# Shaping a nanobody against a four-helix bundle

An aspartate sits on one face of our target, a charged side chain among leucines, isoleucines and alanines. The target is a four-helix bundle protein from Polyangium, possibly one domain of a larger chain, and our binder is a nanobody. Every structure and binding outcome here comes from a predictive model, with nothing measured at the bench.

Target: MAGDAAGVAEQIERKDSDLARQLRRAMHSVALNTAEGAGNVAGHKRQRYQSALGSACEVLACIQVAQAMRYIGGVDARVLERMDHVIATLGRLVYRRTS

Starting binder: QVQLVESGGGLVQAGGSLRLSCAASRRTDDINVMAWFRQAPGKEREFVAKILWYGSLTTYGDSVKGRFTISRDNAEYLVYLQMDSLKPEDTAVYYCAAGRSLLSFLTNTGFDYWGQGTQVTVSS

Co-folded model of the target and the binder:
Amino acid sequence: MAGDAAGVAEQIERKDSDLARQLRRAMHSVALNTAEGAGNVAGHKRQRYQSALGSACEVLACIQVAQAMRYIGGVDARVLERMDHVIATLGRLVYRRTS
Amino acid sequence: QVQLVESGGGLVQAGGSLRLSCAASRRTDDINVMAWFRQAPGKEREFVAKILWYGSLTTYGDSVKGRFTISRDNAEYLVYLQMDSLKPEDTAVYYCAAGRSLLSFLTNTGFDYWGQGTQVTVSS
Repeated sequence: MAGDAAGVAEQIERKDSDLARQLRRAMHSVALNTAEGAGNVAGHKRQRYQSALGSACEVLACIQVAQAMRYIGGVDARVLERMDHVIATLGRLVYRRTS
Repeated sequence: QVQLVESGGGLVQAGGSLRLSCAASRRTDDINVMAWFRQAPGKEREFVAKILWYGSLTTYGDSVKGRFTISRDNAEYLVYLQMDSLKPEDTAVYYCAAGRSLLSFLTNTGFDYWGQGTQVTVSS
């Protein structure tokens, strides 16, 4: 997530540095909270995945704003595919307690 | 494949409220986006509202902002559209849609699954 979207943040920065900063912070948070949830931190896995999912949603929100403001033309298909996967995987980890 | 069934449509007076429901099949593991669209007679289908299936990020069409609220219940495989302060212009068939890719969230296009629709009629 973080490395994949770095190019998007660079494109935004020239137009709106505050939005680029928000995007970078959210990307970093996804990576850190996902790594922490995957580790052997007993009792906190779901909370870390919830935090990662929230940050992933914030990444998407920043991209949506950037598109609306025309700072970017679109998102590379590889980045979208990874975002699709990350959000779906985290969502299943957070919400999949019911059958 | 995902199956979507809308309910909750009907006849309501202007200024009133109505809540639509969309029941999704239990096979939602590959869905990232849920949305409501509407189509009035003789008009093009119009985006109403969208929500991430695994999040709280929502977006609304300009004509419904402040009056409509989309929400979801992952445990029950339900998506709702709360419609308040209804106007005759809201009269339409309302469709639930689901998308596998976040591209649908970014573009309002490319939804993979559609319900059959439910009629909402707002009288003056």

Numbering runs sequentially along each chain, without an antibody scheme. That aspartate is the target's D84, which the binder approaches with CDR1 and CDR3, while CDR2 spans the helical surface from L60 to Y95. Mutations are always in the binder, and each mutant is built on and compared with the baseline, the best design so far.

## L57P/T109F

In CDR2, L57 rests against the target's L60 and A61, while T109 in CDR3 has no lasting contact. Does the model favour or disfavour complex formation after L57P/T109F?

It strongly disfavours it. P57 lies against the target's C57 instead, and the binder's Y54 and N74 lose the target's L53 and Y95, respectively. F109 finds no partner. Proline's constrained backbone may distort CDR2.

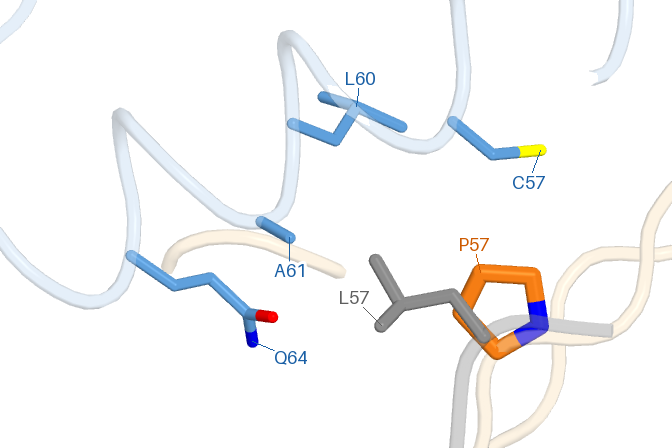
L57P beside C57, L60, A61 and Q64, with the old side chain gray, the new one orange and target residues blue. Throughout, dashed lines are the polar contacts of just the one model drawn; the text follows the consensus of the predictions, so the two can differ.

## T59H/L103V

T59 in CDR2 hydrogen-bonds to the target's Q64, and L103 in CDR3 leans on its L80. Would you expect the binder to attach better after T59H/L103V?

No, it is predicted to attach far less well. Both replacements only graze their partners. The binder's L102 gains the target's L60, but F105 and L106 lose it, and N32 loses its bond to the target's D84 backbone. Histidine may be too bulky, valine too short, or both.

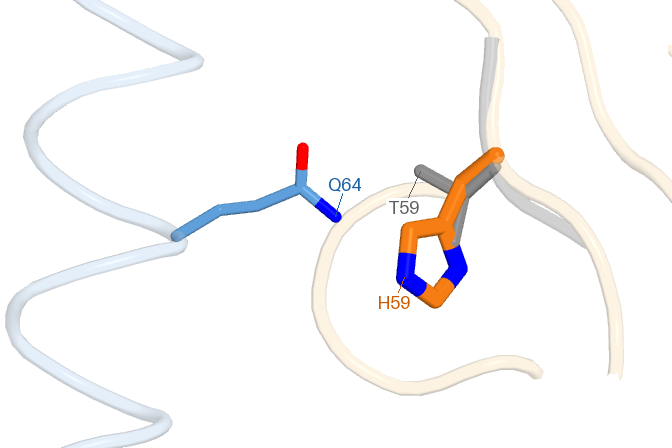
T59H beside the target's Q64.

## D29E/R100A

D29 in CDR1 makes a backbone hydrogen bond to the target's R92, and R100 in CDR3 brushes its D84. Does D29E/R100A offer better predicted affinity than the baseline?

No, much poorer. Yet E29 keeps the bond and A100 still brushes the aspartate, so the contacts do not explain it. Removing a positive charge near D84 is one possible cause.

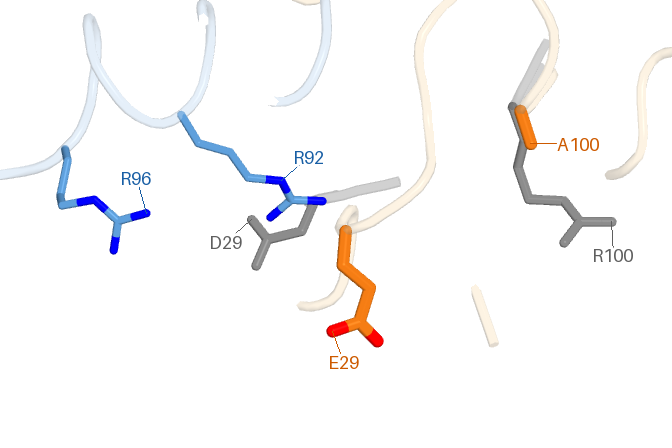
D29E/R100A with the target's R92 and R96.

## Y54E/L103K

Y54 in CDR2 lies across the target's L53, A88, G91 and Y95, and L103 meets its L80. By your estimate, does Y54E/L103K strengthen, weaken or preserve binding?

The model's estimate is that it weakens binding greatly, and the binder cannot be placed reliably. Both mutations put charges against nonpolar surface. Glutamate in particular seems a poor substitute for a broad aromatic ring.

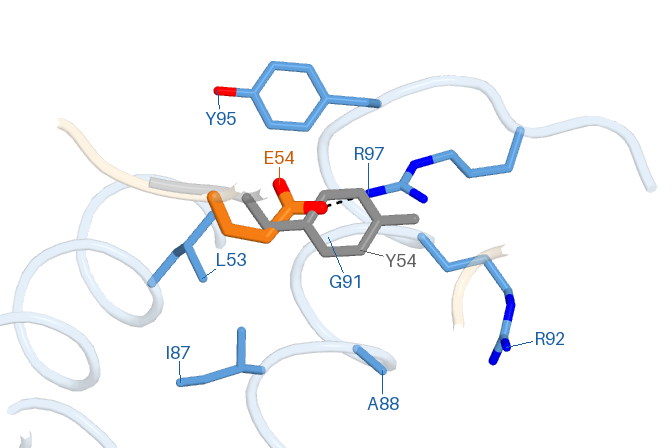
Y54E among the target's L53, A88, G91 and Y95.

## G55P/L106E

G55 in CDR2 skims the target's C57, while L106 in CDR3 nestles among its L60, I63, Q64 and Q67. What affinity change should we expect from G55P/L106E?

A large predicted decrease, with no trustworthy pose. Burying a carboxylate beside leucine and isoleucine is probably costly, and proline may forbid a backbone shape that glycine allows.

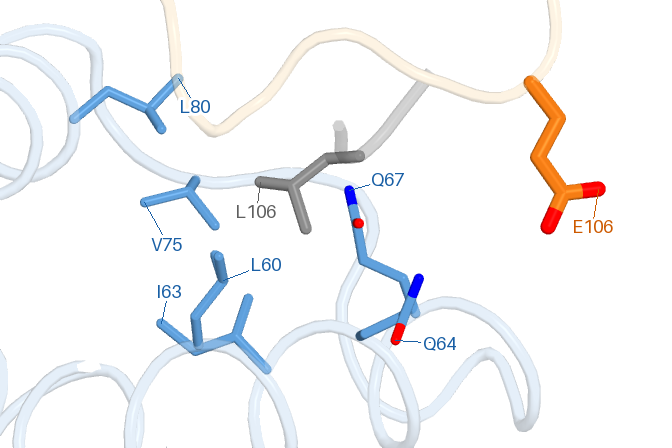
L106E laid onto the earlier pose, near the target's L60, I63, Q64 and Q67.

## D30S/N32M

In CDR1, D30 has no stable partner, and N32 hydrogen-bonds to the backbone of the target's D84. For binding, do we keep D30S/N32M or toss it?

Keep it: predicted binding improves, and this becomes the baseline. M32 settles against the target's D84, I87 and A88, and S30 grazes R92, although the binder's L106 slips off Q64. Nonpolar contact plausibly outweighs the lost hydrogen bond, but serine may share the credit.

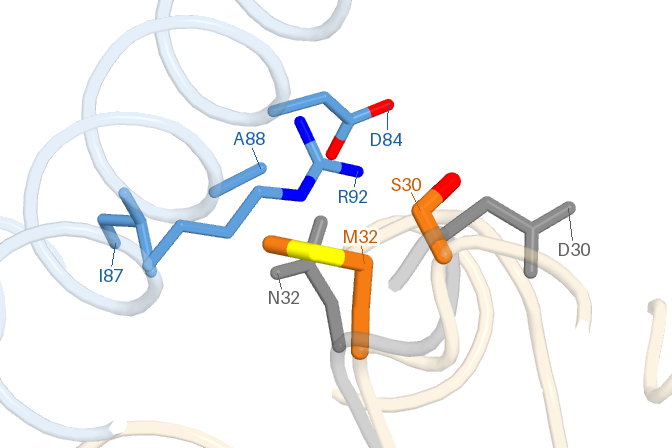
D30S/N32M with the target's D84, I87, A88 and R92.

## Y54H/G55F

Y54 now covers the target's A88, G91 and Y95, and G55 lies just within reach of its L53, C57 and Y95. Is the modelled complex favoured or disfavoured by Y54H/G55F?

Heavily disfavoured, and its geometry is uncertain. Histidine offers a smaller, more polar ring, while phenylalanine may crowd the turn against the helices.

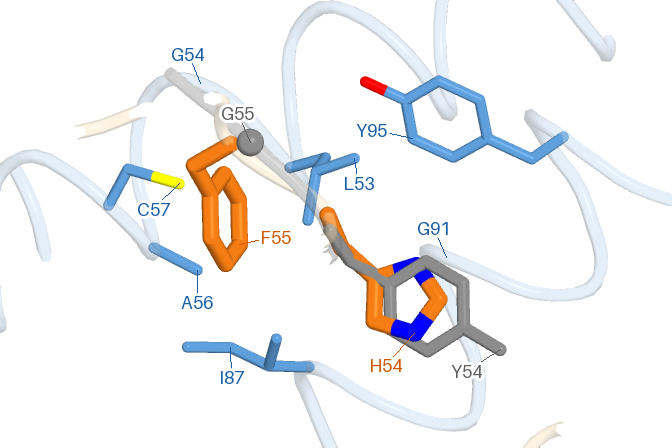
Y54H/G55F laid onto the earlier pose, near the target's L53, C57, G91 and Y95.

## R27W/L102F

R27 in CDR1 makes no steady contact. L102 in CDR3 fits against the target's M83, D84 and I87, and its backbone hydrogen-bonds to D84. Will R27W/L102F attach better?

No, the prediction is far worse, with no dependable pose. Suspicion falls on position 102, where a rigid ring may not fit the leucine's space.

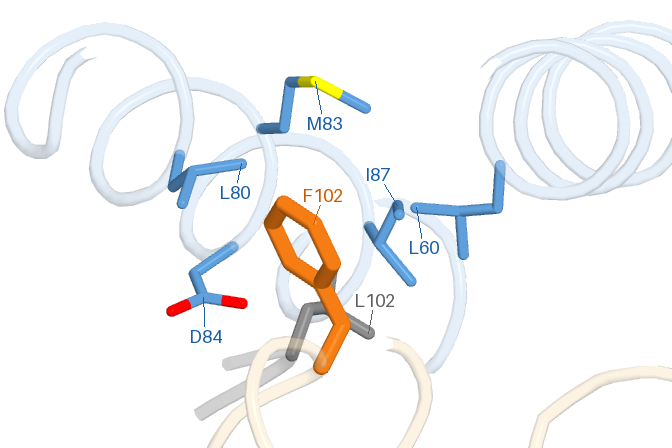
L102F among the target's L60, L80, M83, D84 and I87.

## R27W/K50T

R27 has no regular partner, and K50 in CDR2 only brushes the target's Q64. Does R27W/K50T beat the baseline in predicted affinity?

No, the two are about equal, so the baseline stays. Neither new side chain engages the target, though the binder's L106 regains Q64. Tryptophan is tolerated here, which points to L102F as the trouble in the previous mutant.

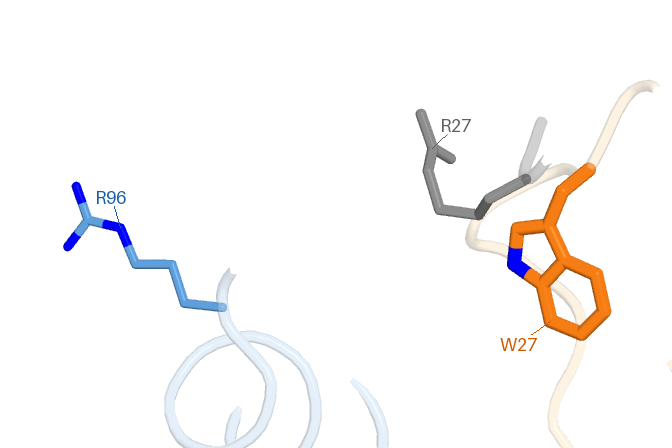
R27W with the target's R96.

## R27Y/K50N

Take the same positions, R27 without a partner and K50 at the fringe of the target's Q64. Would you estimate that R27Y/K50N strengthens, weakens or preserves binding?

It preserves it, by the model's estimate, and we leave the baseline alone. Again neither replacement holds a contact, and the binder's L106 recovers Q64. Both positions appear peripheral.

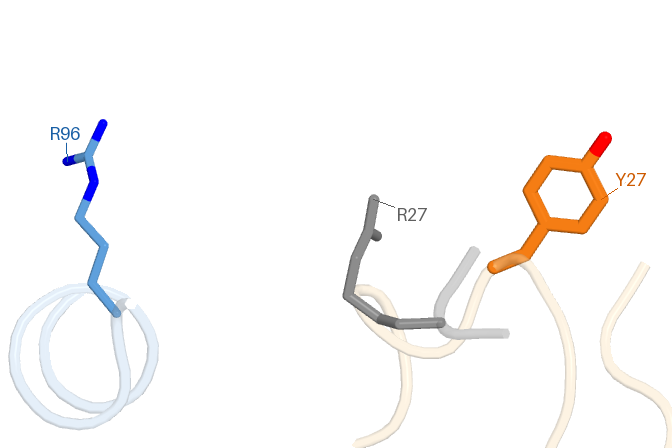
R27Y with the target's R96.

## M32L/L103R

M32 in CDR1 lies against the target's D84, I87 and A88, and L103 in CDR3 against its L80. What is the expected affinity change for M32L/L103R?

A predicted increase, giving a new baseline that also retains D30S. L32 keeps the target's D84 and A88 but gives up I87, R103 still meets L80, and the binder's L106 returns to Q64.

Arginine's long stem can offer nonpolar contact while its charge stays solvated. Lysine could do likewise, so Y54E may account for the earlier Y54E/L103K loss. We cannot say whether L32 or R103 brings the present gain.

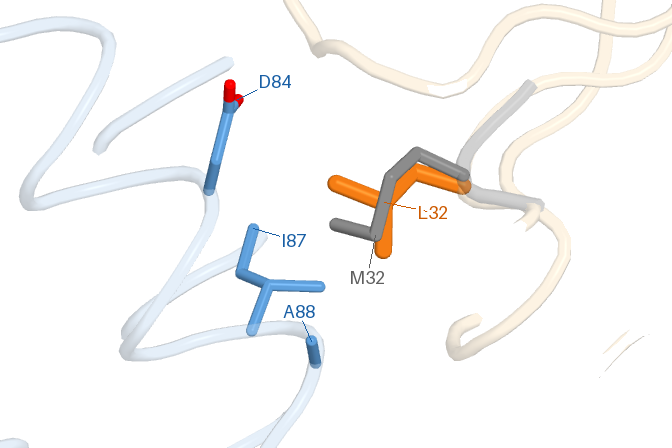
M32L beside the target's D84, I87 and A88.

## R26S/S56H

R26 in CDR1 sits near a like charge, the target's R97, and S56 in CDR2 grazes its C57. Is R26S/S56H one to keep or toss?

Either, since predicted binding is about the same, and the baseline stands. S26 removes the charge pairing, H56 lightly touches the target's C57 and Y95, and the binder's L106 gains Q67. Any repulsion was perhaps softened by water.

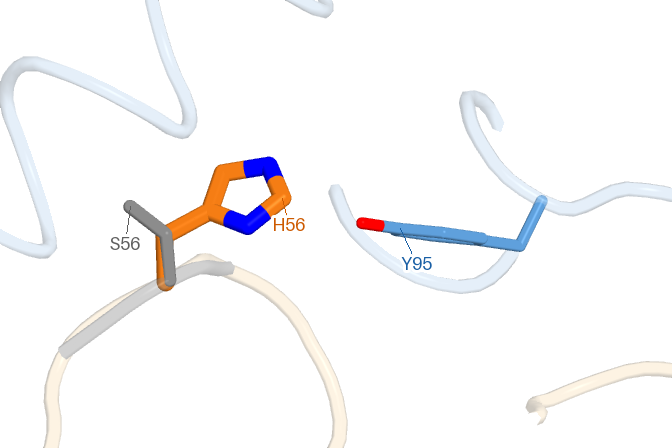
S56H beside the target's Y95.

## G55M/L102I

G55 skims the target's L53, C57 and Y95, while L102 sits against its M83, D84 and I87. Does G55M/L102I favour or disfavour the predicted complex?

It disfavours it, plainly though not drastically. M55 reaches the target's A56, C57, L60 and I87, and I102 meets L60, L80, M83 and I87, keeping the backbone bond to D84.

Their neighbours pay, however. The binder's L52 loses the target's C57, Y54 loses A88, and L57 trades L60 for C57. New contacts seem to help little when they displace an existing fit.

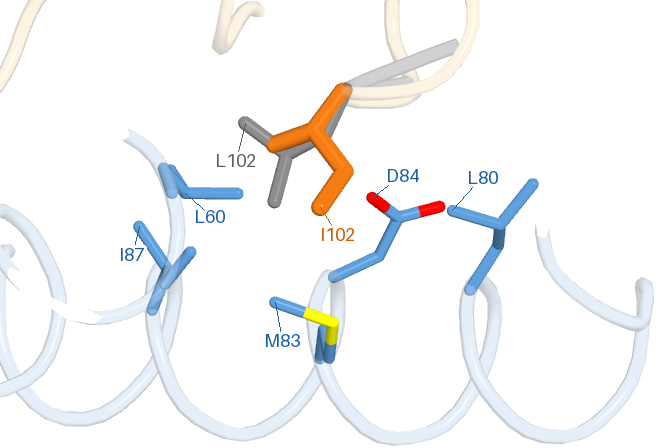
L102I among the target's L60, L80, M83, D84 and I87.

## R26W/D29Q

In CDR1, R26 is close to the target's R97, and D29's backbone bonds to its R92. Should the binder attach better with R26W/D29Q?

No, it is predicted to attach about as before, and the baseline is unchanged. Neither replacement keeps a steady contact. The bond to R92 looks dispensable, unless relief of the charge repulsion offsets its loss.

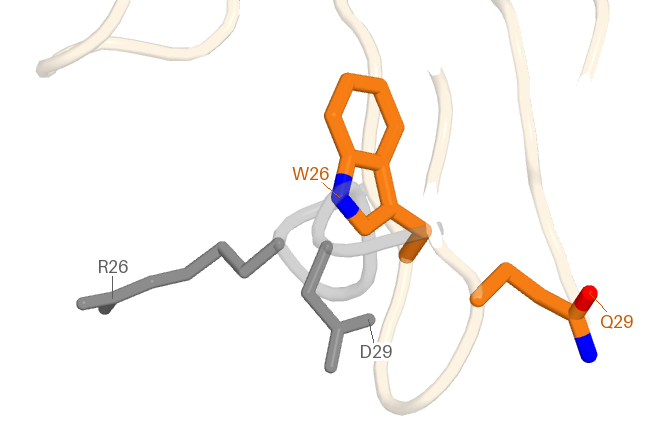
R26W/D29Q with the old binder laid onto the new pose and no target residue close enough to draw.

## Y54R/L102F

Y54 spans the target's L53, A88, G91 and Y95, and L102 occupies the patch at its M83, D84 and I87. Is predicted affinity better with Y54R/L102F?

No, it is much poorer, and the model settles on no reliable arrangement. Arginine may cover the helix less well than tyrosine, but L102F is already suspect and could suffice.

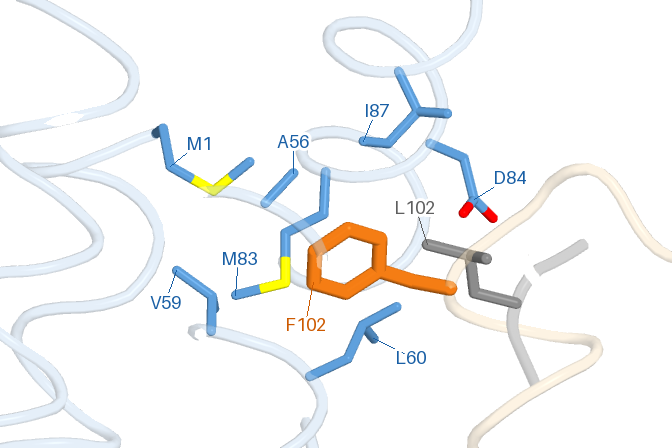
L102F with target residues including L60, M83, D84 and I87.

## S101A/F105I

In CDR3, S101 hydrogen-bonds to the target's D84, and F105 presses against its L60 and Q64. What is your estimate for S101A/F105I: stronger, weaker or preserved binding?

Far weaker, the model estimates, with the pose in doubt. Alanine lacks the hydroxyl that serves the aspartate, and isoleucine lacks the ring's breadth. Either loss could matter.

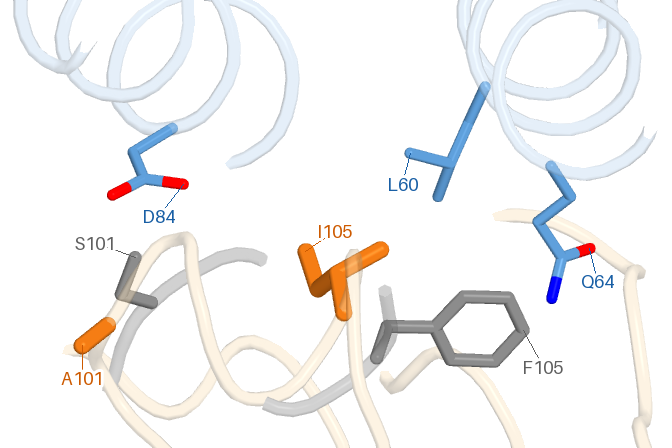
S101A/F105I laid onto the earlier pose, with the target's L60, Q64 and D84.

## D29E/L102F

D29's backbone bonds to the target's R92, and L102 lies against its M83, D84 and I87. How do you expect affinity to change with D29E/L102F?

The prediction is a large decrease. E29 only grazes R92, while F102 keeps the leucine's contacts and adds the target's L60. The binder's F105 and L106 both lose L60, and its framework R72 loses a hydrogen bond to the target's Y95. The ring may be crowding out its neighbours, though D29E has also appeared in a losing mutant before.

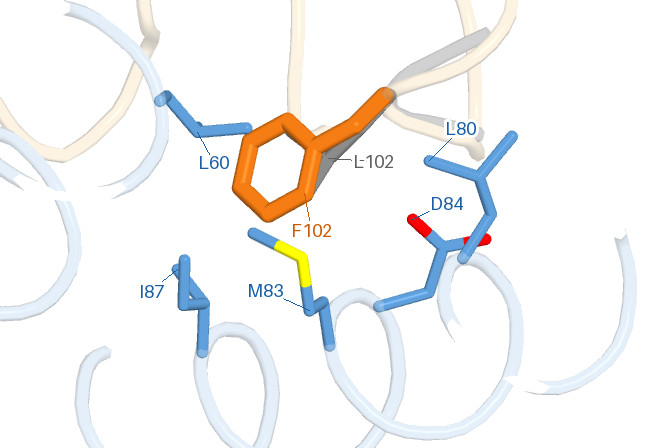
L102F beside the target's L60, L80, M83, D84 and I87.

## L57W/S101D

L57 rests on the target's L60 and A61, and S101 hydrogen-bonds to its D84. Do we keep or toss L57W/S101D?

Toss it: predicted binding worsens sharply, and no convincing pose emerges. D101 would put a negative charge beside the target's aspartate, and tryptophan may overfill the leucine's place.

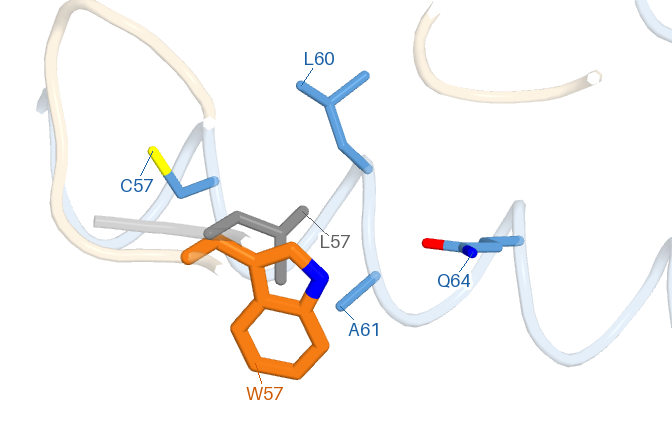
L57W beside the target's C57, L60, A61 and Q64.

## L32I/L106V

L32 touches the target's D84 and A88, and L106 its L60, I63 and Q64. Is complex formation predicted to be favoured or disfavoured by L32I/L106V?

Strongly disfavoured. I32 retains only A88, and V106 merely brushes the target's Q67 and L80. Both side chains branch close to the backbone, and probably lack the reach or shape to fill their sites.

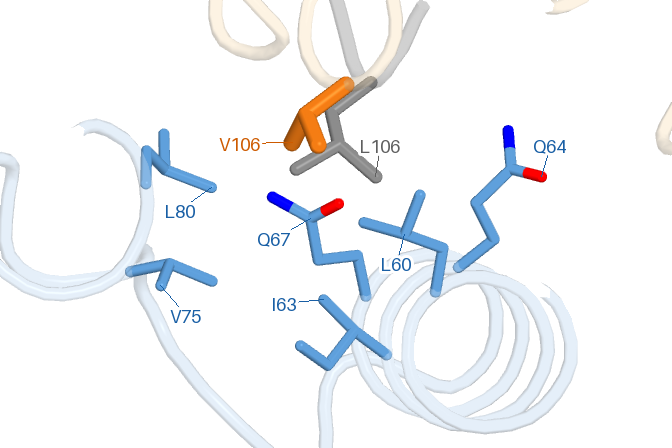
L106V among the target's L60, I63, Q64, Q67 and L80.

## What the target asks of a binder

The best design comes from the M32L/L103R mutant and differs from the start by D30S/N32L/L103R. Its predicted binding is far better than the start's, and its interface is modelled with confidence.

Final binder: QVQLVESGGGLVQAGGSLRLSCAASRRTDSILVMAWFRQAPGKEREFVAKILWYGSLTTYGDSVKGRFTISRDNAEYLVYLQMDSLKPEDTAVYYCAAGRSLRSFLTNTGFDYWGQGTQVTVSS

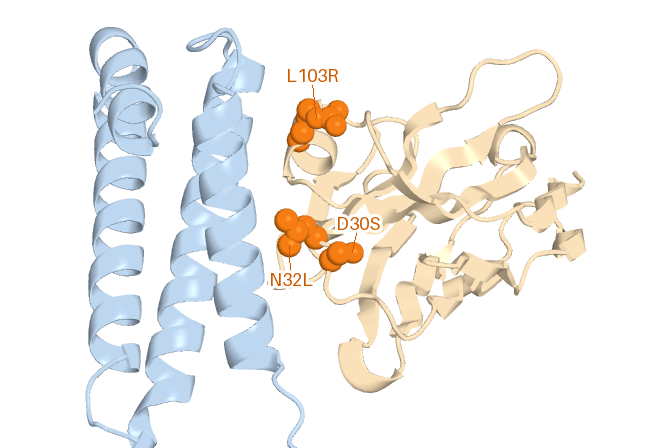
The final complex, with the target pale blue, the binder pale orange and side chains that differ from the start as orange spheres.

The predictions favour closely fitted nonpolar side chains around a few hydrogen bonds. Since mutations came in pairs, each positional preference is an inference.

Near the target's D84, they favour the binder's S101 as a hydrogen-bond donor, leucine at 102, and leucine or methionine at 32. Arginine suits 103, beside the target's L80, and R100 is worth retaining. Around the target's L60 and Q64, the binder's L52, L57, F105 and L106 supply nonpolar cover, with T59 bonding to Q64. Its Y54 lays a ring across the target's A88, G91 and Y95, next to a compact G55. Framework residues help too, with R72 and N74 meeting the target's Y95 and Y77 bonding to its R97.

The predictions argue against acidic side chains at binder positions 54, 101 and 106, proline in CDR2, added bulk at 55 or 102, and shortening L106. Positions 26, 27, 50 and 56 tolerate the changes tried, without a predicted gain.